Target, the LigA subunit domain-containing protein of an extradiol ring-cleavage dioxygenase (LigAB) from a Hyphomicrobiales bacterium: MSAYQINKLCHRVYHDIPFREAVKADPANAVKDWPLTDEQRKALLEGDVKRLYEWGTHPFLLAHFTRWGLFGLTPALYAERIKDAKDPVV

Starting binder, a 73-residue minibinder: MSYSDEQLKDMAFAIFELLREIKDPKVRERLAKEMRETAKEFLKNSDNPEEAEFYIEKFDKLFDEVLEALKKQ

The predicted pose of the binder on its target:
């Protein structure tokens, strides 16, 4: 499964402060119209770092979710969820 | 997109805060390397190629400081 759209969403979170605040306030509503599969949307909303990383989401971009507390993520939770993640093919 | 020195420092600090939570040194080293690589890919998307190289060079130096700080914890 390609992480292309997930990586684009991460890019927008970094550069678009109103979008970042919308994700913080109501994450399900903020991402509902993004071109994601149901599986991708679920992993994002759950802060499933392992699946997102294994699909090819850039770990640098994912780390910024913890910077702003998005999708319930903290540095400790990211670290816990990434510890058993396997390197993505792409 | 342009990046200030403060923004580059904030990026490096966010990475430091995350990597110091990873207790397994093999996992931390792998992820640090991938974060360095994917941060450079992110910085390459600036509007000006000469600026991108400048931001990448500054970020690399800051990342070296992150790696040194992790050794001291």
């Amino acid at each position: 499964m390609s992480a292309y759209q997930i990586n684009k969403l991460c890019h927008r979170v970094y550069h678009d402060i109103p979008f970042r605040e919308a994700v913080k306030a109501d994450p399900a509503n903020a991402v509902k119209d993004w071109p994601l599969t149901d599986e991708q949307r679920k992993a994002l909303l759950e802060g499933d770092v392992k699946r997102l990383y294994e699909w090819g989401t850039h770990p640098f971009l994912l780390a910024h979710f913890t910077r702003w507390g998005l999708f319930g993520l903290t540095p400790a939770l990211y670290a816990e969820r990434i510890k058993d993640a396997k390197d993505p093919v792409v | 997109m342009s990046y200030s020195d403060e923004q580059l420092k904030d990026m490096a600090f966010a990475i430091f805060e995350l990597l110091r939570e990873i207790k397994d040194p093999k996992v931390r080293e792998r992820l640090a390397k991938e974060m360095r690589e994917t941060a450079k890919e992110f910085l390459k998307n600036s509007d000006n190629p000469e600026e991108a190289e400048f931001y990448i060079e500054k970020f690399d130096k800051l990342f070296d400081e992150v790696l040194e700080a992790l050794k001291k914890q």

The site on the target ran from His11, Tyr14 and His15, across a largely hydrophobic stretch between His58 and Arg67, to the Pro75–Ile82 helix and the loop bearing Asp87, with Tyr53 nearby. The binder covered it mainly with its first two helices. All structures and binding outcomes here were computed, not measured. Each design was compared with the template, the best sequence up to that point.

## Design 1: positions 21 and 22

With Glu21→Arg + Ile22→Val applied to the binder, predicted binding fell sharply. In the template, Glu21 at the end of helix 1 lay against the target's Pro75 and Ala76, and Ile22 in the following loop against its Ala79. The variant could not be placed reliably, so the charge reversal and the shorter hydrophobic side chain could not be judged separately.

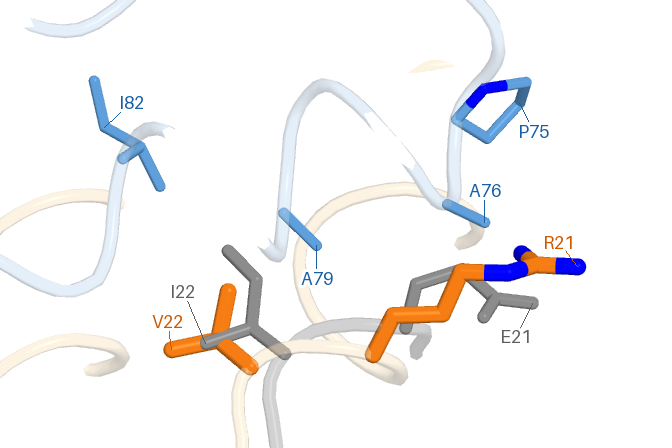
Glu21→Arg + Ile22→Val beside target Pro75, Ala76, Ala79 and Ile82, with old side chains gray, new ones orange and target residues blue. Throughout, dashed lines are the polar contacts of just the one model drawn; the description keeps to bonds found in a majority of the models.

## Design 2: positions 15 and 38

The Ile15→Trp + Thr38→Gly variant's modelled grip was looser than the template's. Trp15 in helix 1 met the target's Phe60, as isoleucine had. In helix 2, Thr38 had packed against target His58 and Pro59 and hydrogen-bonded to the Phe60 backbone, whereas glycine only grazed this surface. Lost packing and glycine's low helix propensity were plausible causes, though the bulky tryptophan may have contributed.

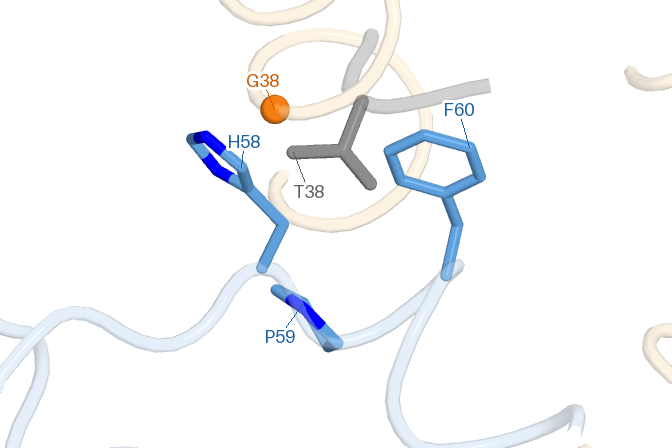
Thr38→Gly with target His58, Pro59 and Phe60.

## Design 3: positions 30 and 39

For Arg30→Lys + Ala39→Ile, computed affinity declined. Lys30 in helix 2 traded arginine's hydrogen bonds to target Tyr53 and the Ala85 backbone for a salt bridge with Asp87. Ile39 still touched the target's Phe60, but the binder's neighboring Thr38 lost its hydrogen bond there, suggesting that the larger side chain disturbed a close fit.

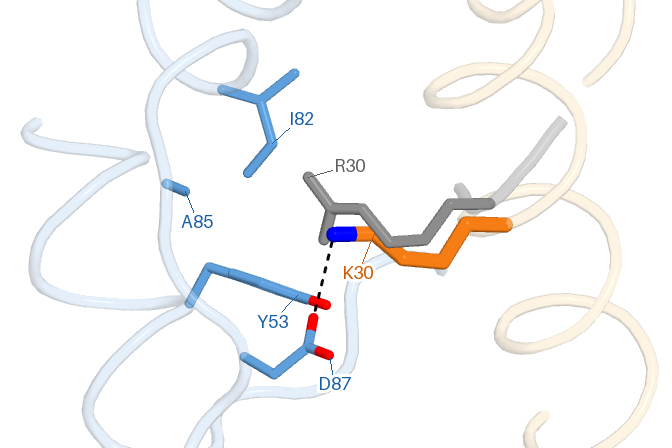
Arg30→Lys with target Tyr53, Ile82, Ala85 and Asp87.

## Design 4: positions 35 and 42

In the Met35→Arg + Phe42→Trp variant, predicted recognition of the target was far poorer, and no dependable pose emerged. Both changes lay in helix 2, where Met35 had rested on target Pro59 and Tyr78, and Phe42 had sat among target His11, Tyr14, His15, Phe60 and Leu61. Either a charge on the hydrophobic patch or an oversized ring in the pocket could have been responsible.

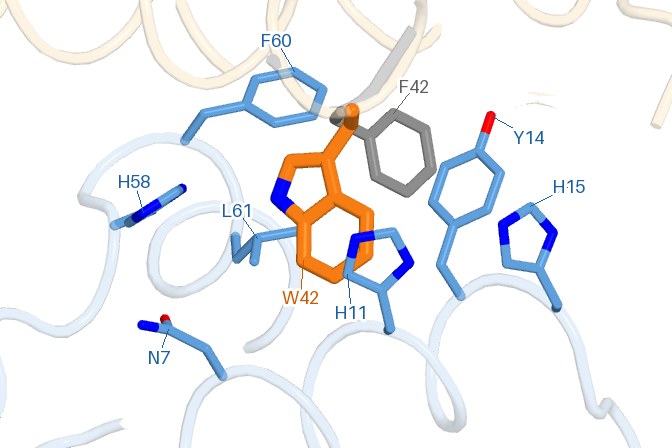
Phe42→Trp, laid onto the template's pose, among target His11, Tyr14, His15, Phe60 and Leu61.

## Design 5: position 15

When Ile15→Ala was applied alone, predicted binding went down. Isoleucine had reached the target's Phe60, while alanine made no lasting contact. The binder's Met35 and Phe59 picked up contact with that ring, but evidently did not make up for the missing hydrophobic bulk.

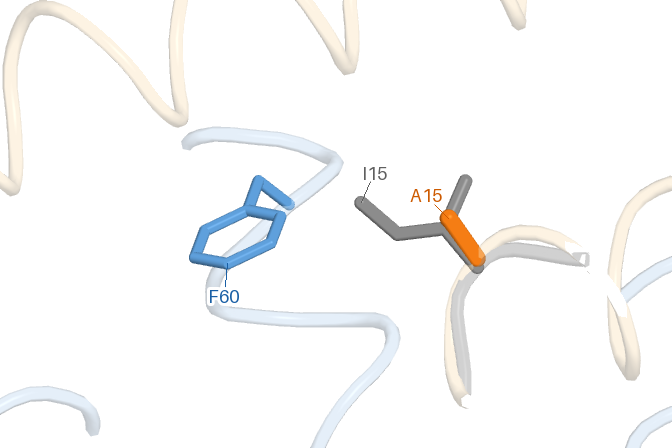
Ile15→Ala with target Phe60.

## Design 6: positions 27 and 35

The Val27→Ala + Met35→Glu variant's computed grip was much looser, and its position on the target was uncertain. Val27 in helix 2 had only brushed target Ile82 and Lys83, making position 35 the likelier cause. Like arginine before it, glutamate would have had to shed water to sit against the target's Pro59 and Tyr78.

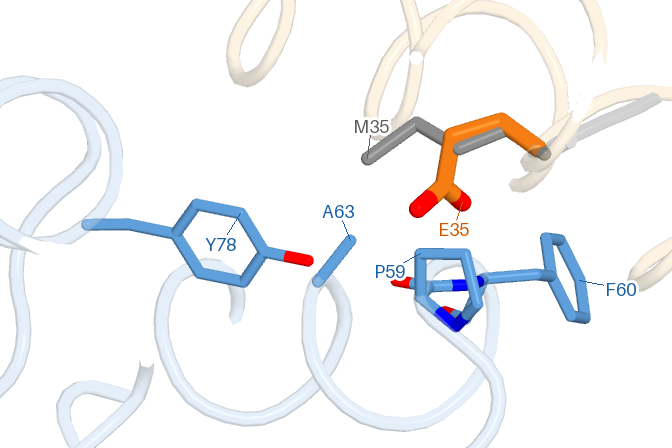
Met35→Glu, laid onto the template's pose, with target Pro59, Phe60, Ala63 and Tyr78.

## Design 7: positions 38 and 39

Thr38→Ala + Ala39→Gly lowered the predicted affinity. Ala38 kept contact with the target's His58 but lost Pro59 and the hydrogen bond to the Phe60 backbone, and Gly39 scarcely reached Phe60. Trimming adjacent residues may have left this part of helix 2 underpacked in this template, although neither change could be singled out.

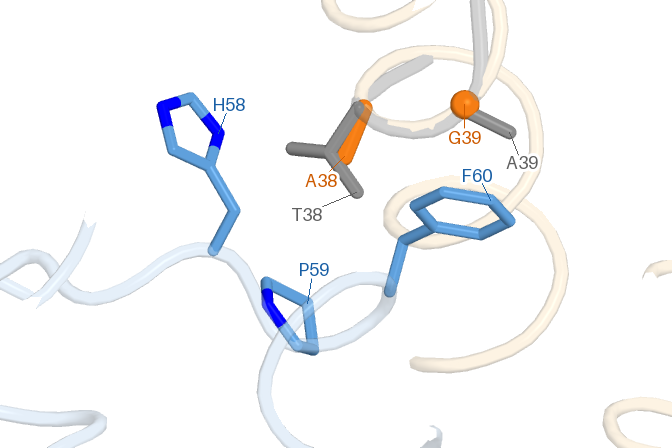
Thr38→Ala + Ala39→Gly with target His58, Pro59 and Phe60.

## Design 8: positions 11 and 46

In the Met11→Asp + Ser46→Asn variant, modelled recognition improved. Met11 in helix 1 had simply packed against target Tyr14 and Phe60. Aspartate kept those contacts, reached His64, hydrogen-bonded to Tyr14 and formed a salt bridge with Arg67, so its charge had ready partners. Binder loop position 46 made no stable contact before or after, which pointed to Asp11 without isolating it. This design became the template.

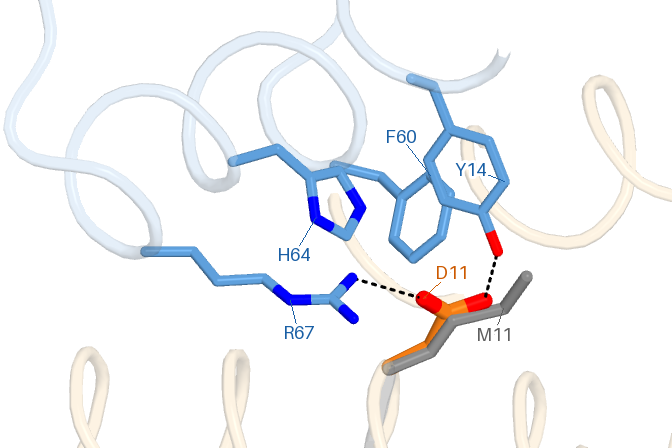
Met11→Asp with target Tyr14, Phe60, His64 and Arg67.

## Design 9: position 38

With Thr38→Ala applied alone, predicted binding went up. The side-chain hydrogen bond to the target's Phe60 backbone disappeared, but Ala38 packed against Pro59 and its own backbone hydrogen-bonded to His58. The binder's Asp11 also gained a hydrogen bond to target His64. A small, helix-favoring residue probably let the binder settle more snugly, and the decline in design 7 may have reflected Gly39 or the earlier template. The change was carried forward.

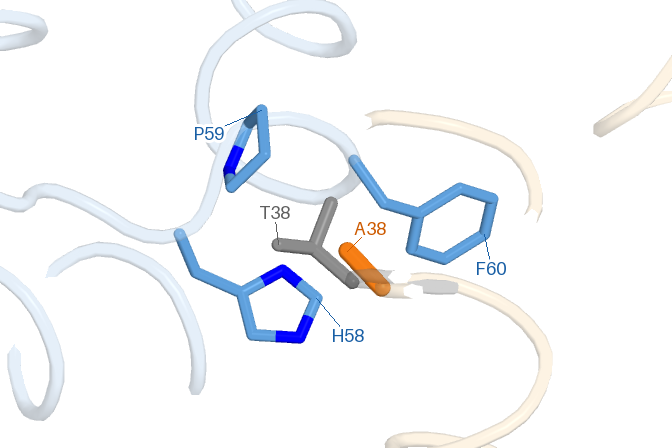
Thr38→Ala with target His58, Pro59 and Phe60.

## Design 10: positions 7 and 11

The Gln7→Asn + Asp11→Phe variant's predicted grip was far looser, with no trustworthy pose. Gln7 in helix 1 had hardly touched the target's Tyr14. Phenylalanine could supply neither Asp11's hydrogen bonds to target Tyr14 and His64 nor its salt bridge with Arg67, so position 11 was the more probable cause.

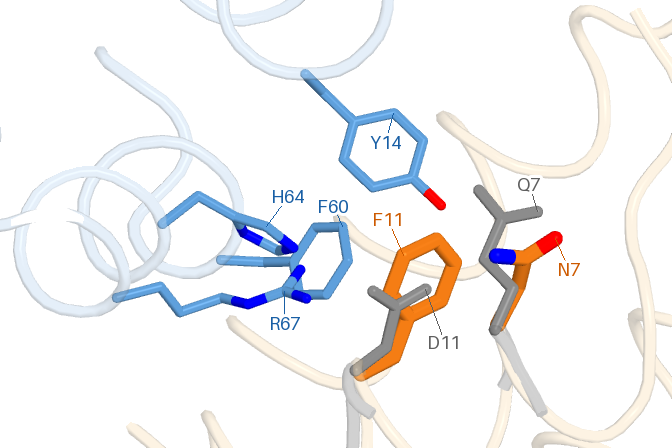
Gln7→Asn + Asp11→Phe with target Tyr14, Phe60, His64 and Arg67.

## Design 11: positions 27 and 34

For Val27→Phe + Glu34→Lys, computed affinity improved. Phe27 packed against target Ile82 and Ala85, reaching further than valine. Glu34 in helix 2 had hydrogen-bonded to the target's Tyr53 but sat near its like-charged Asp87; lysine gave up that bond and lay against Asp87. Added packing and relief of repulsion could both have helped, and both changes entered the template.

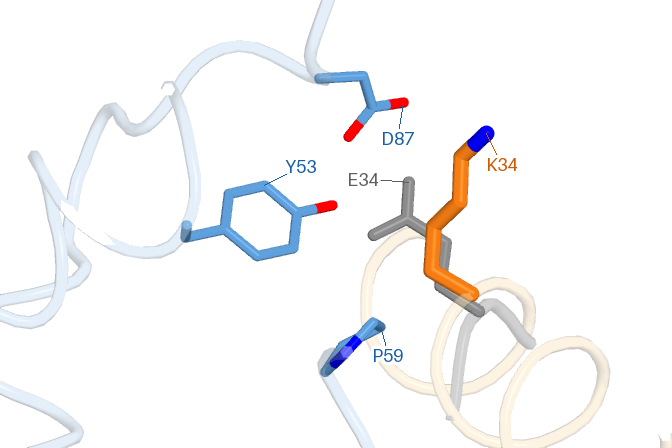
Glu34→Lys with target Tyr53, Pro59 and Asp87.

## Design 12: positions 11 and 42

In the Asp11→Met + Phe42→Val variant, predicted recognition was much poorer. Methionine retained packing against target Tyr14 and Phe60 but none of aspartate's polar bonds. Val42 reached target Phe60 and Leu61 while losing His11, Tyr14 and His15, and the binder's Ala38 lost its hydrogen bond to target His58. The large drop was consistent with weakening two neighboring anchors at once.

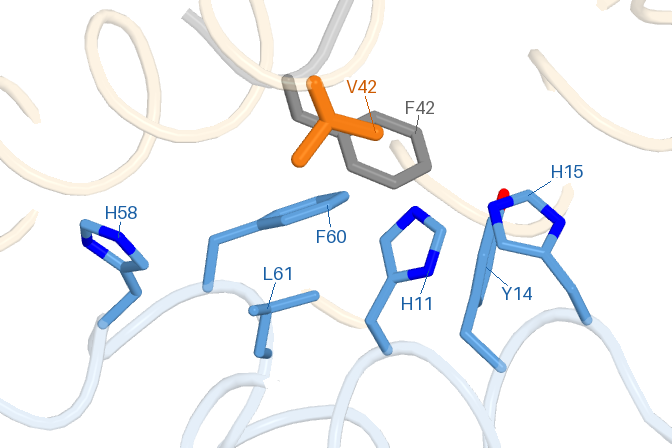
Phe42→Val with target His11, Tyr14, His15, His58, Phe60 and Leu61.

## Design 13: positions 15 and 30

When Ile15→Phe + Arg30→Ser was applied, modelled binding dropped steeply. In this template, Arg30 formed a salt bridge with the target's Asp87 and a hydrogen bond to its Ala85 backbone, and the short, neutral serine kept neither. Phe15 touched target Ala63 as well as Phe60. The lost charge pair was the clearer explanation, but an aromatic residue at position 15 had also accompanied the decline in design 2.

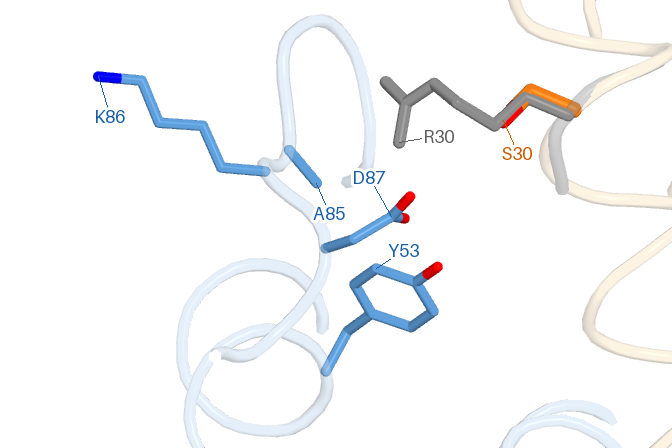
Arg30→Ser with target Tyr53, Ala85, Lys86 and Asp87.

## Design 14: positions 22 and 30

The Ile22→Phe + Arg30→Lys variant's computed grip was about as tight as before. Phe22 extended its packing from target Ala79 to Tyr78 and Ile82. Lys30 lost the hydrogen bond to the target's Ala85 backbone but kept the Asp87 salt bridge. A long cation may have been sufficient here, or a gain and a loss may have cancelled. The template was unchanged.

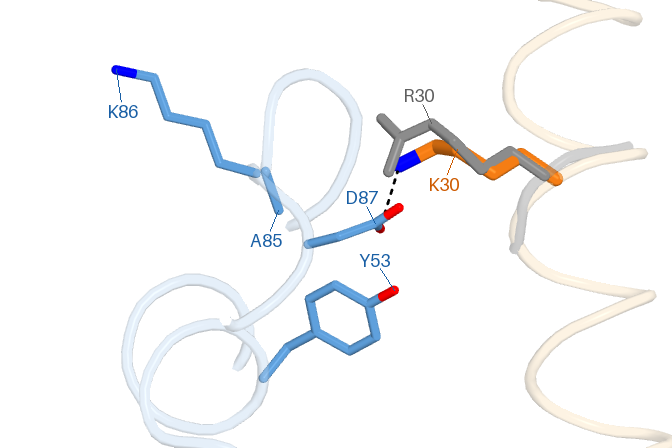
Arg30→Lys with target Tyr53, Ala85, Lys86 and Asp87.

## Design 15: position 34

Lys34→Arg left the predicted affinity essentially level and was not adopted. Arginine kept the contact with target Asp87, added packing against Tyr53, Pro59 and Pro88, and hydrogen-bonded to Tyr53. These extra contacts brought no evident benefit, suggesting that either positive side chain suited the position.

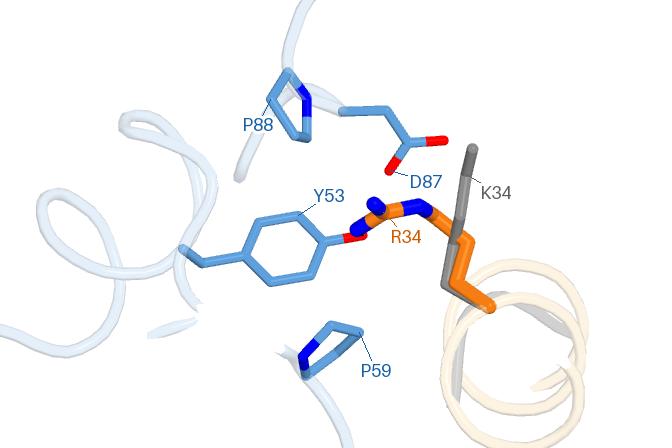
Lys34→Arg with target Tyr53, Pro59, Asp87 and Pro88.

## Design 16: positions 14 and 35

In the Ala14→Thr + Met35→Ile variant, predicted recognition improved. Thr14 in helix 1 kept alanine's contact with the target's Arg67 and added His64. Ile35 packed against both Pro59 and Phe60 of the target, where methionine in this template had reached only Pro59. Both changes appeared to fill space without adding charge, and they were carried forward together.

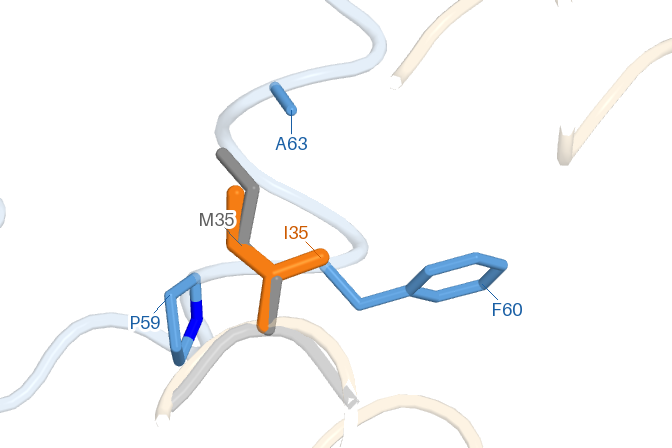
Met35→Ile with target Pro59, Phe60 and Ala63.

## Design 17: positions 10 and 39

With Asp10→Ala + Ala39→Gly applied, modelled binding stayed roughly flat, and the template was retained. Ala10 in helix 1 gave up a salt bridge with the target's Arg67, perhaps cheaply because the binder's Asp11 also paired with it. Gly39 drew away from target Phe60 while the binder's Ala38 gained contact there. The contacts did not fully explain why the Ala38–Gly39 combination was tolerated here but not in design 7.

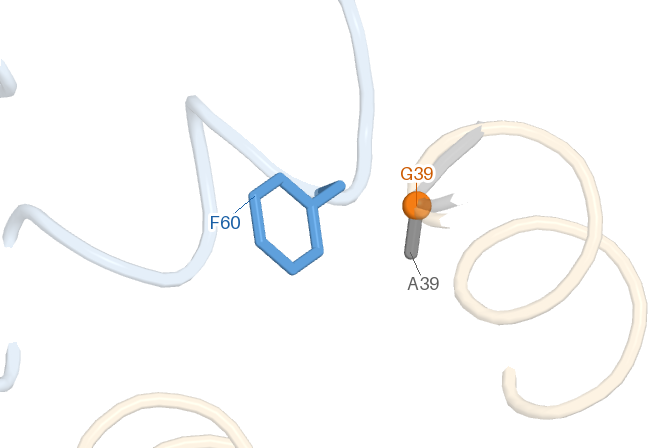
Ala39→Gly with target Phe60.

## Design 18: positions 13 and 17

The Phe13→Ala + Glu17→Asn variant's predicted grip was neither clearly tighter nor looser. In helix 1, position 13 had no persistent target contact with either residue, and position 17 only skimmed the target's Pro75. Both seemed peripheral to the interface, and neither change was kept.

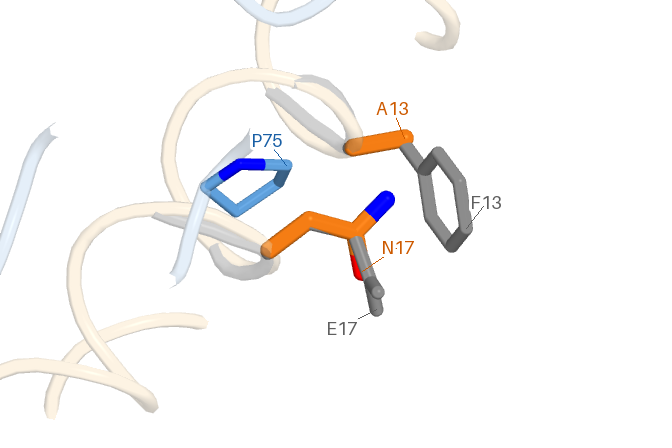
Phe13→Ala + Glu17→Asn with target Pro75.

## Design 19: positions 17 and 27

For Glu17→Asp + Phe27→Leu, computed affinity showed no real departure from the template, which stayed in place. Asp17 remained at the fringe of target Pro75. Leu27 preserved the packing against target Ile82 and added Lys83, suggesting that the position did not require an aromatic ring.

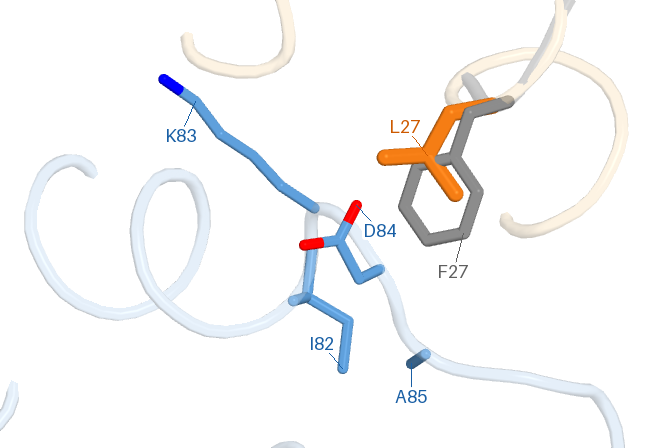
Phe27→Leu with target Ile82, Lys83, Asp84 and Ala85.

## The best design and the target's preferences

Design 16 was the best overall: MSYSDEQLKDDAFTIFELLREIKDPKFRERLAKKIREAAKEFLKNNDNPEEAEFYIEKFDKLFDEVLEALKKQ

It carried Met11→Asp + Ala14→Thr + Val27→Phe + Glu34→Lys + Met35→Ile + Thr38→Ala + Ser46→Asn. Its interface was modelled with confidence, and it was predicted to bind far better than the starting binder. Of these changes, only Thr38→Ala had been tested alone.

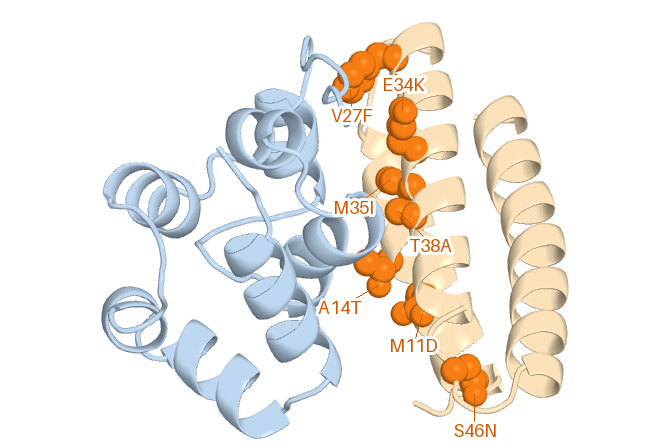
The final complex, with the target pale blue, the binder pale orange and side chains that differ from the start as orange spheres.

The predictions favored a closely fitted hydrophobic center around the target's Pro59 and Phe60. On the binder, this meant isoleucine at 15, an uncharged hydrophobic residue such as isoleucine at 35, alanine at 38, a small residue at 39, and phenylalanine at 42 in the pocket by target His11, Tyr14 and His15. Binder Leu18, which lay against target Ala63, Pro75 and Tyr78, was never varied.

On either side, they favored complementary charge. Aspartate at binder position 11 suited the target's Tyr14, His64 and Arg67, with threonine at 14 packing alongside. Arginine or lysine at binder positions 30 and 34 suited the target's Asp87, with phenylalanine or leucine at 27 covering its Ile82. Binder positions 10, 13 and 17 appeared tolerant.

The predictions disfavored alanine at binder position 15. On the weaker evidence of paired changes, they also argued against aromatic residues at 15, charge at 35, glycine at 38, isoleucine at 39, valine or tryptophan at 42, hydrophobic residues at 11, serine at 30, and arginine at 21 together with valine at 22.